# Designing a Minibinder Against an Actinomycete Acyltransferase

A tyrosine sits in a long stretch of loop near the N terminus of this acyltransferase from Actinomycetes, offering a binder both an aromatic ring to cover and a backbone to hydrogen-bond with. The design examined here was a 90-residue minibinder that lay along that stretch.

Target sequence, which may be one domain of the enzyme: MTVGEDCRILSYQVSAEPWLVTIGDGVTVSSDVLFITHDGAGWLFRDRSTGDRAYRYAPISIGRDCFIGARAVLMPGVRVGDGSVIAAGSVVHRSVPAGVIVGGNPARIISTTDAFARKVGSWRRTTDQRGKTYRDRVDSIVDNHFLPDLVPPDR

Starting binder sequence: GLIKVDALVRISNFNDAKKFVKEVRKHPLFRNVLIYVNRRKDGFLYLVIDLDLVYLEESIRIVKDLAKKMGFKLIIKITEDGKSIDIPIN

Predicted starting complex, target first:
């Protein structure tokens, strides 16, 4: 696997074909992310006498300054454009443009990174942390405001 | 100021990272610590392990012993107020 500089990669099992995965500079890959670089579903249409079948291998490319959320799944042939965010638990079956936030299964564009940057401006800073233990440092900056409720679909 | 201490274990590949993480997680002090892979400007891959300041001496000893056993280079990185010092261990 090709990995750029200034990365934070928390997924250690990357792919069965790791040479097909490229990760740009400044990328965070959270825990339990799956990079799937092959598709064996052509087995369903195999030659029954020989076992010959179609089989797909395709690369995955992550641009610079991307954030890949925990337990995301990236399918063969996905390109993630620079500065994009993949929300946790997403299944990404299409390439992602630069500067967007995608989420869900199947993943869809839900916002822009620019809009998220404005929201992040209200967050506490890591330099605000106080305490010797990890827990003390977390507790010193924890945000106790819960997210608003989901809204029913508009009629 | 705010002090952080990280162990940097030089690895060749992600399989080395997986093996090291599996072994170090056996120790209670490392069960829940942040561990990630980073490529530094020297071009090498490092397994970066956030060390607990309360148990720093024992944490360093555990990582040092495991790195020696598995044949990996170890650097202790101390960061204070955004400024860092690297201390080569082996």
């Amino acid at each position: 696997m090709t990995v750029g500089e200034d990365c934070r990669i928390l997924s250690y099992q990357v792919s069965a074909e790791p040479w097909l995965v490229t990760i740009g500079d400044g990328v965070t890959v959270s825990s339990d992310v799956l990079f799937i670089t092959h598709d064996g579903a052509g087995w369903l249409f195999r030659d029954r006498s020989t076992g010959d079948r179609a089989y797909r291998y395709a690369p995955i490319s992550i641009g610079r300054d991307c954030f890949i959320g925990a337990r995301a799944v990236l399918m063969p042939g996905v390109r993630v454009g620079d500065g994009s965010v993949i929300a946790a638990g997403s299944v990404v079956h299409r390439s992602v443009p630069a500067g967007v936030i995608v989420g869900g299964n199947p993943a869809r564009i839900i916002s822009t990174t620019d809009a998220f940057a404005r929201k992040v401006g209200s967050w506490r800073r890591t330099t605000d942390q106080r305490g010797k233990t990890y827990r003390d440092r977390v507790d010193s900056i924890v945000d106790n405001h819960f997210l608003p409720d989901l809204v029913p679909p508009d009629r | 100021g705010l002090i952080k201490v990280d162990a940097l274990v030089r690895i060749s590949n992600f399989n080395d990272a997986k093996k090291f993480v599996k072994e170090v997680r056996k120790h209670p002090l490392f069960r829940n610590v942040l561990i990630y892979v980073n490529r530094r400007k020297d071009g090498f891959l490092y397994l970066v392990i956030d060390l607990d300041l309360v148990y720093l001496e024992e944490s360093i000893r555990i990582v040092k012993d495991l790195a020696k056993k598995m044949g990996f280079k170890l650097i202790i990185k101390i960061t204070e107020d955004g400024k860092s010092i690297d201390i080569p261990i082996n």

All structures and outcomes came from computation, and none was measured in the laboratory.

In the starting model, the binder's first helix presented Phe14 and Val21 to that tyrosine, the target's Tyr12. The binder's second strand ran beside the target's loop, with Ile35, Val37, Asn38 and Arg39 hydrogen-bonded to it. A script chose the substitutions, and each trial was made in and compared with the parent sequence, meaning the best design up to that point.

## The first helix and second strand

Trial 1 changed the binder's Lys18 to Asp, Leu34 to Ile and Asn38 to Gln. Lys18 had donated a hydrogen bond to the target's Gln13, Leu34 had rested against Leu10, and Asn38 had bonded to the backbone of Asp6 and Cys7. The variant was predicted to bind better and became the parent sequence.

Asp18 kept a hydrogen bond to Gln13, whose amide can partner either a donor or an acceptor, and also lay against Tyr12. Ile34 met the target's Tyr134, while Gln38 touched Asp6 and Cys7 and retained the bond to the Cys7 backbone. Elsewhere, the binder's Asp50 formed a salt bridge with Arg137 and its Leu53 reached Lys132. Broader contact with the target's C-terminal region may have helped, but no single substitution could be credited.

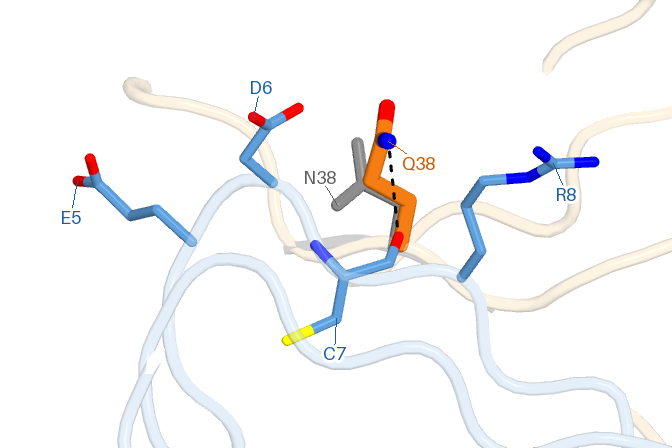
Asn38 to Gln beside the target's Asp6 and Cys7, with the old side chain in gray, the new one in orange and target residues in blue. In every panel, a dashed line is a polar contact in that particular model; the description keeps to bonds found in a majority of the models.

In trial 2, the binder's Phe14 was changed to Arg, Ala17 to Val and Asp52 to Leu. Phe14 had nestled among the target's Met1, Val3, Ile9, Tyr12 and Val14, whereas Ala17 only grazed Tyr12 and Asp52 only grazed Thr133. This combination was predicted to bind far worse and was discarded. No reliable complex emerged, so its contacts could not be read. Placing a charged arginine among hydrophobic groups was a plausible cause, although the other substitutions may have contributed.

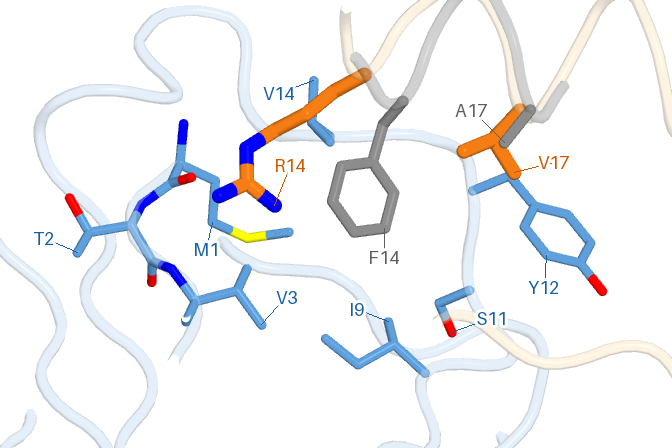
Phe14 to Arg and Ala17 to Val, overlaid on the parent's pose near the target's Met1, Val3, Ile9, Tyr12 and Val14.

Trial 3 combined Phe14 to Leu, Val37 to Pro and Asp52 to Gln. Phe14 and Asp52 had the contacts just described, and the binder's Val37 had touched Tyr12 while pairing its backbone with that of the target's Ile9. Predicted binding was again much worse, and the parent sequence stood. The model could not settle on a trustworthy position for this binder. Proline lacks a backbone amide hydrogen and fits poorly within strands, so it may have disrupted the pairing, while leucine may have underfilled the space of the phenyl ring. The trial could not separate these effects.

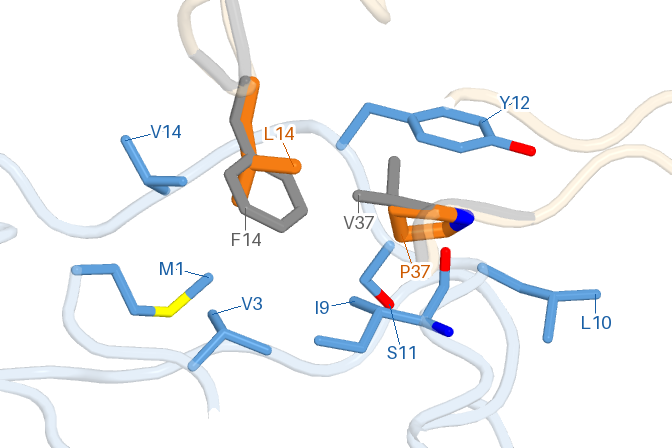
Phe14 to Leu and Val37 to Pro, superimposed on the parent's pose beside the target's Val3, Ile9, Leu10 and Tyr12.

## The first strand

Trial 4 changed Lys4 to Tyr, at a position in the binder's first strand that had made no consistent contact with the target. The substitution was predicted to improve binding and was carried forward. Tyr4 hydrogen-bonded to the target's Gln129, and the neighboring Ile3 gained a backbone hydrogen bond to Arg137, which gave up its salt bridge with the binder's Asp50. Tyrosine holds a polar group at the end of a rigid ring, which probably suited this polar patch better than a flexible lysine did. Removing a positive charge near Arg137 may also have helped.

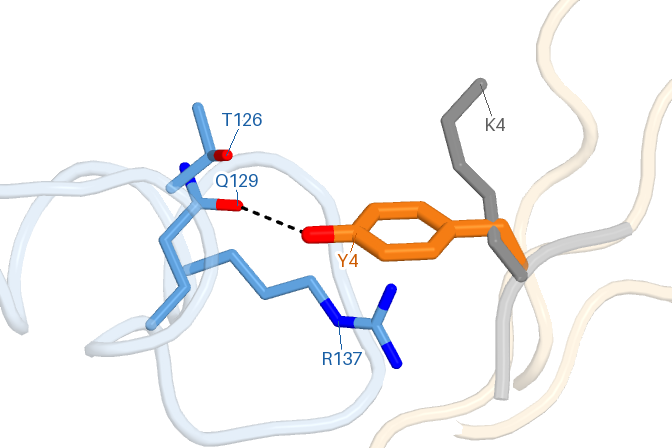
Lys4 to Tyr near the target's Thr126, Gln129 and Arg137.

## Along the target's N-terminal loop

The binder's Asp18, which lay against the target's Gln13 and hydrogen-bonded to it, was changed to Asn in trial 5. The variant was predicted to bind about as well as the parent sequence and was not adopted. Asn18 only brushed Tyr12 and Gln13, while the binder's Phe14 gained contact with Val14 and its Ile35 with Tyr12. Either the charge and hydrogen bond at position 18 contributed little, or these small gains made up for their loss.

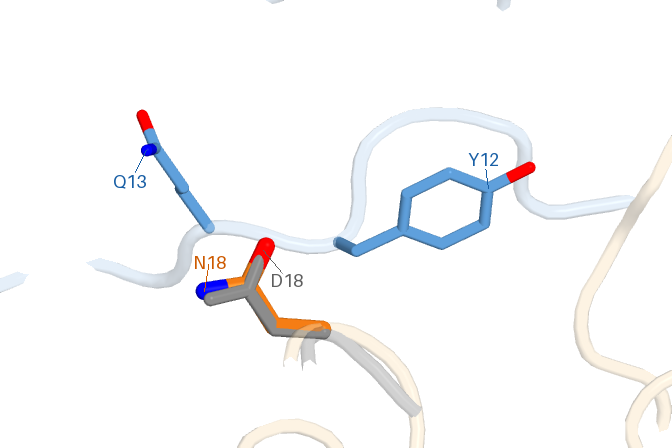
Asp18 to Asn beside the target's Tyr12 and Gln13.

Trial 6 changed Arg39 to Lys. This residue of the binder's second strand had hydrogen-bonded to the backbone of the target's Val3, rested on Gly4 and paired backbone to backbone with Asp6. Predicted binding was essentially unchanged, so arginine stayed. Lys39 kept only the contact with Gly4. The lost hydrogen bonds therefore seemed dispensable when the side chain remained long and positive, properties that could suit a loop bearing the acidic Glu5 and Asp6.

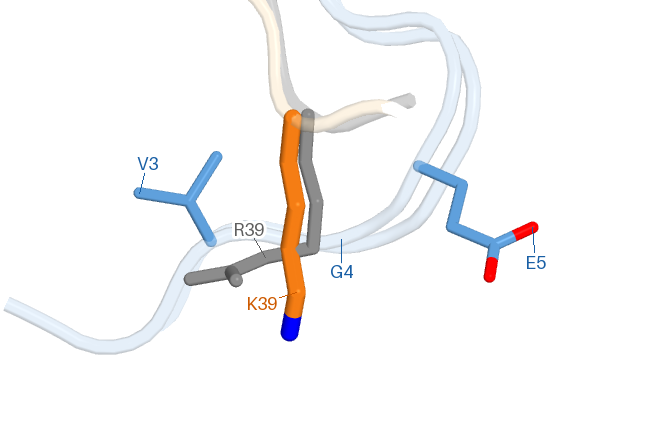
Arg39 to Lys beside the target's Val3, Gly4 and Glu5.

In trial 7, Val21 in the binder's first helix, which had leaned on the target's Tyr12, was changed to Tyr. The result was a design predicted to bind far worse, and it was dropped. Tyr21 still touched Tyr12, and the binder's Leu47 now did so too, so the contacts alone did not explain the loss. One possibility was that the large ring crowded a space that valine had already filled well.

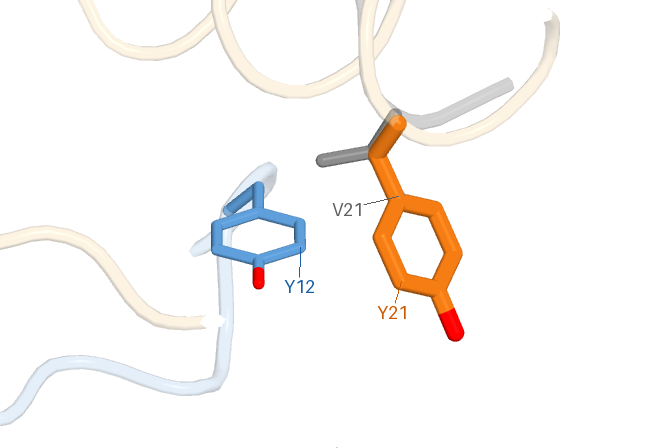
Val21 to Tyr next to the target's Tyr12.

## The patch around the target's Gln129 and Arg137

Trial 8 changed Leu2 to Tyr near the binder's N terminus, where the leucine had lain against the target's Gln129 and Arg137. This variant was predicted to bind worse, and leucine was retained. Tyr2 preserved both contacts and added a hydrogen bond to Gln129, which left the decline without an evident cause. The new ring may have competed with the binder's Tyr4 for the same glutamine. An added hydrogen bond was no guarantee of a better prediction.

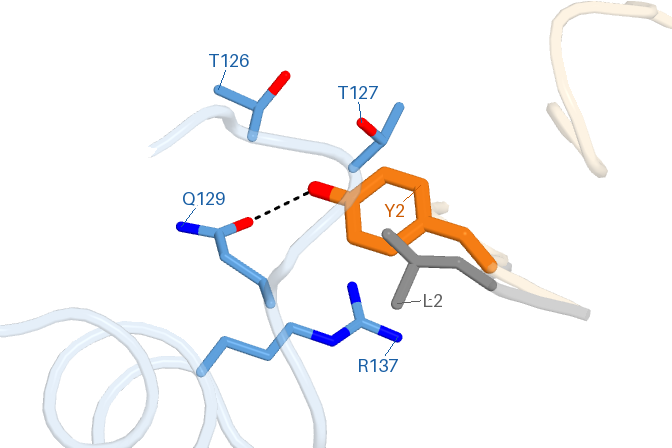
Leu2 to Tyr among the target's Thr126, Thr127, Gln129 and Arg137.

Trial 9 changed the adjacent Ile3 to Val, shortening a binder residue whose backbone had hydrogen-bonded to the target's Arg137. The change made no appreciable difference to predicted binding and was not kept. Val3 in the binder formed the same bond. Both residues are β-branched and favor strands, so either could presumably hold the main chain in place.

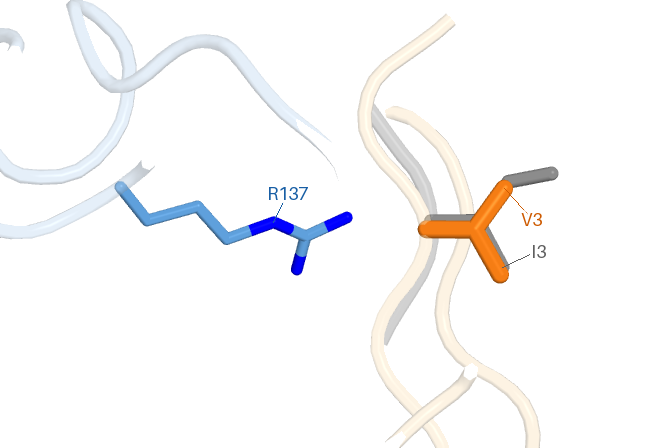
Ile3 to Val near the target's Arg137.

## The second strand and its neighbors

Trial 10 brought together Ala17 to Leu, Asp18 to Glu and Arg39 to Glu. In the parent sequence, Ala17 just reached the target's Tyr12, Asp18 bonded to Gln13, and Arg39 engaged Val3, Gly4 and Asp6. Binding was predicted to be much worse, and all three substitutions were rejected. The modelled complex was too uncertain to interpret. Glu39 could have been repelled by the target's Glu5 and Asp6, and Leu17 could have crowded Tyr12, but neither idea was tested alone.

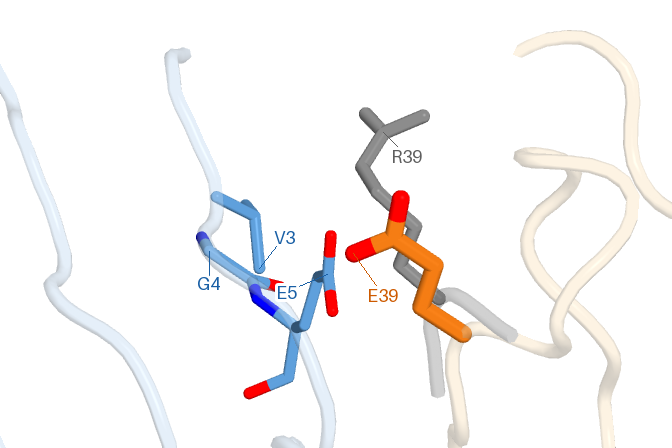
Arg39 to Glu near the target's Val3, Gly4 and Glu5.

Trial 11 changed only Arg39 to Asn, again replacing the binder residue that spanned the target's Val3, Gly4 and Asp6. Predicted binding fell sharply, and the parent sequence was kept. Asn39 still hydrogen-bonded to the Val3 backbone but lost Gly4 and Asp6. The binder's Gln38 also stopped lying against Asp6 and Cys7, and its Leu2 left Gln129. Lysine had been tolerated without the Val3 bond, whereas asparagine kept that bond and fared poorly. Length, positive charge or both thus appeared to matter more than the bond itself.

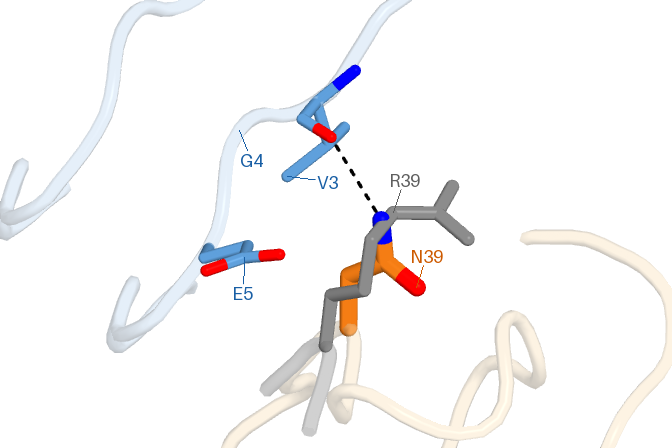
Arg39 to Asn beside the target's Val3, Gly4 and Glu5.

The binder's Gln38 had touched the target's Asp6 and Cys7 and hydrogen-bonded to the Cys7 backbone. Trial 12 changed Gln38 to Thr. The new design was predicted to bind better and became the parent sequence. Thr38 kept the hydrogen bond while giving up the other contacts. Threonine favors strands and has less freedom to lose on binding than glutamine, so it may have made the same bond at a lower cost.

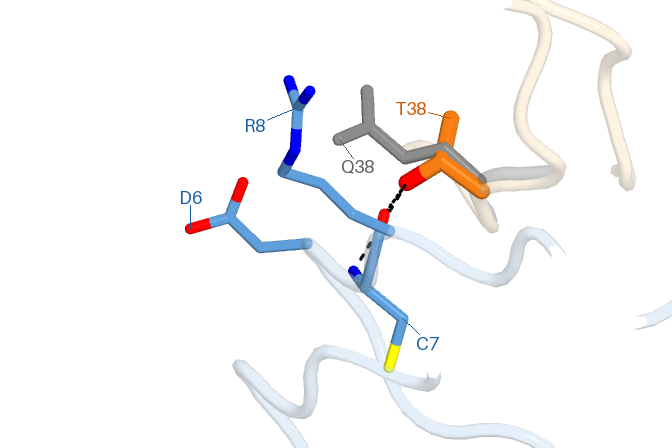
Gln38 to Thr alongside the target's Asp6, Cys7 and Arg8.

Trial 13 changed the binder's Ile34 to Gln, Val37 to Leu and Asp52 to Trp. Ile34 had touched the target's Tyr134, Val37 had paired with Ile9 and touched Tyr12, and Asp52 had skimmed Lys132 and Thr133. Together they gave a variant predicted to bind far worse, which was set aside.

Gln34 now hydrogen-bonded to Arg8, Leu37 preserved the valine's contacts, and Trp52 only brushed Tyr134. The binder's first helix appeared to shift: Asn15 bonded to Gln13, and Ala17 and Asp18 engaged Tyr12, but Phe14 lost Ile9 and Val21 lost Tyr12. The backbone bond from the binder's Ile35 to Tyr12 also disappeared. A disturbed fit around that tyrosine was a likely explanation, though it could not be traced to one substitution.

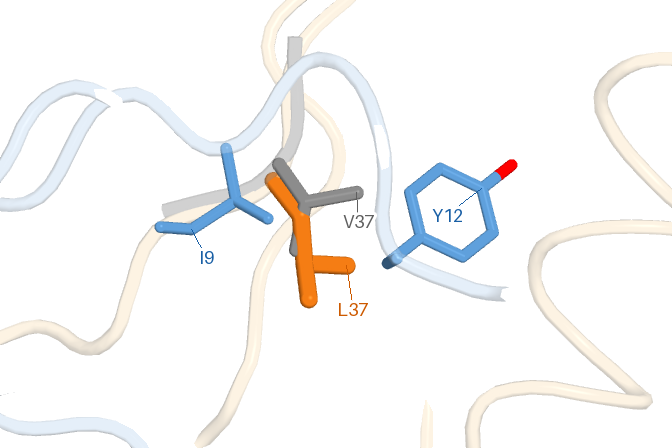
Val37 to Leu beside the target's Ile9 and Tyr12.

In trial 14, the binder's Thr38, with its hydrogen bond to the backbone of the target's Cys7, was changed to Trp. The prediction was for much worse binding, so threonine remained. Trp38 lay against Asp6 and hydrogen-bonded to it, but the bond to Cys7 was gone. The bulky indole was probably unable to place a donor where the smaller polar residues had.

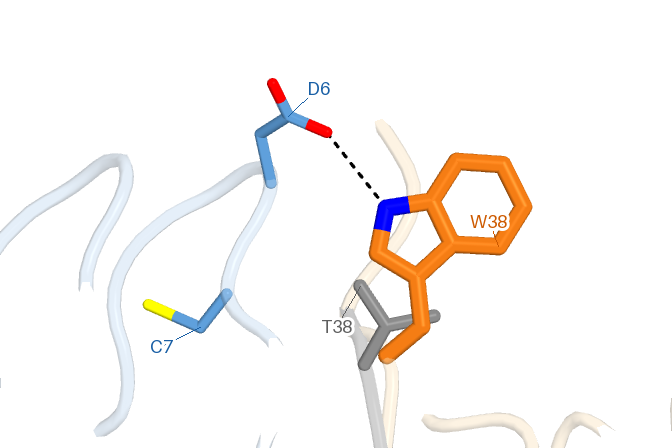
Thr38 to Trp beside the target's Asp6 and Cys7.

## The binder's N terminus

Trial 15 changed Leu2 to Pro, removing the binder side chain that rested on the target's Gln129 and Arg137. The two designs were predicted to bind about equally well, and the parent sequence was retained. Pro2 had no lasting contact with the target, and the binder's Val54 lost touch with Thr133. Together with the tyrosine result, this suggested that position 2 added little to the interface but could interfere when it carried a large ring.

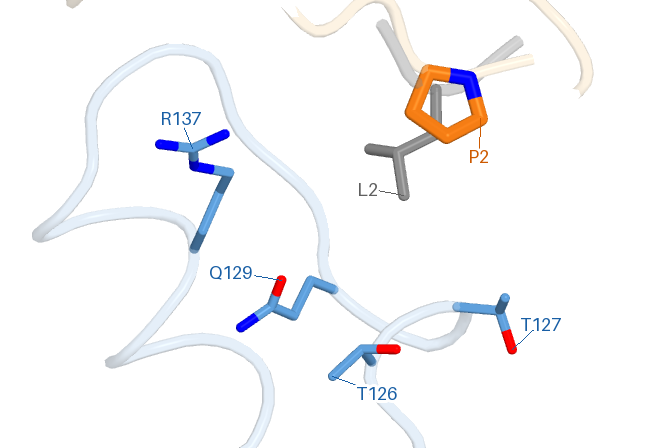
Leu2 to Pro near the target's Thr126, Thr127, Gln129 and Arg137.

## Opposite the target's Glu5, Asp6 and Cys7

Trial 16 changed the binder's Thr38 to Val, exchanging the hydroxyl of the residue bonded to the target's Cys7 backbone for a methyl group. Despite the nearly identical shape, the variant was predicted to bind far worse and was not adopted. Val38 made only glancing contact with Cys7, and the binder's Arg39 lost both its contact with Gly4 and its backbone pairing with Asp6. Asparagine, glutamine and threonine had all bonded to Cys7, whereas tryptophan and valine had not. That bond therefore seemed to secure this end of the strand.

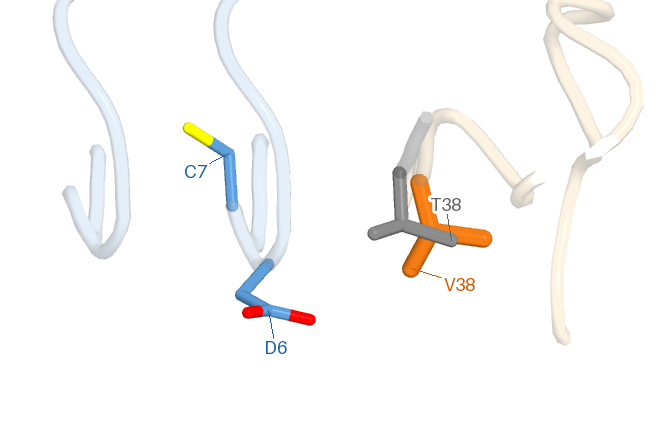
Thr38 to Val next to the target's Asp6 and Cys7.

In trial 17, the binder's Arg40, which had only fleeting contact with the target's Glu5, was changed to Glu. Predicted binding was worse, and arginine was kept. Glu40 was just as marginal a neighbor of Glu5, so direct contacts did not account for the result. Because charges act at a distance, repulsion from the acidic loop was a reasonable inference.

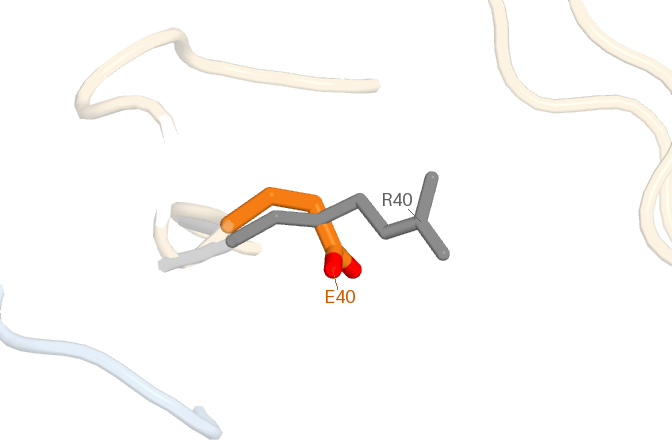
Arg40 to Glu in the binder, with no target residue close enough to be drawn.

## The complete interface

The best design was the one from trial 12. Relative to the start it carried Lys4 to Tyr, Lys18 to Asp, Leu34 to Ile and Asn38 to Thr. It was predicted to bind far better than the starting design, and its interface was modelled with confidence.

Final binder sequence: GLIYVDALVRISNFNDADKFVKEVRKHPLFRNVIIYVTRRKDGFLYLVIDLDLVYLEESIRIVKDLAKKMGFKLIIKITEDGKSIDIPIN

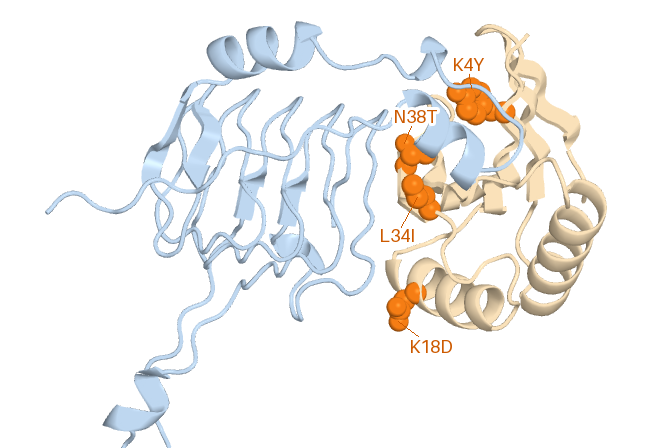
The whole final complex, with the target in pale blue, the binder in pale orange and the side chains that differ from the start as orange spheres.

The predictions favored a binder that laid a strand along the target's N-terminal loop and covered the hydrophobic surface around Tyr12. Binder positions 35, 37 and 39 supplied backbone hydrogen bonds, and Tyr36 lay over the target's Arg8 and Leu10. Phe14, Val21 and Val37 covered Tyr12. Position 21 did better with a compact hydrophobic side chain than with tyrosine. Phe14 and Val37 were replaced only in combinations, all unfavorable, so keeping them was the cautious choice.

Toward the acidic part of the loop, the predictions favored a small polar residue at binder position 38, with threonine the best tried, to bond with the Cys7 backbone. Position 39 preferred a long, positive side chain, and position 40 did better with arginine than glutamate. At the second patch, tyrosine at position 4 was favored, bonding to the target's Gln129 and lying against Arg137, while positions 2 and 3 tolerated some change. The substitutions to avoid were large rings at positions 2, 21 and 38, a nonpolar residue at 38, a short neutral one at 39, and negative charge facing the target's Glu5 and Asp6.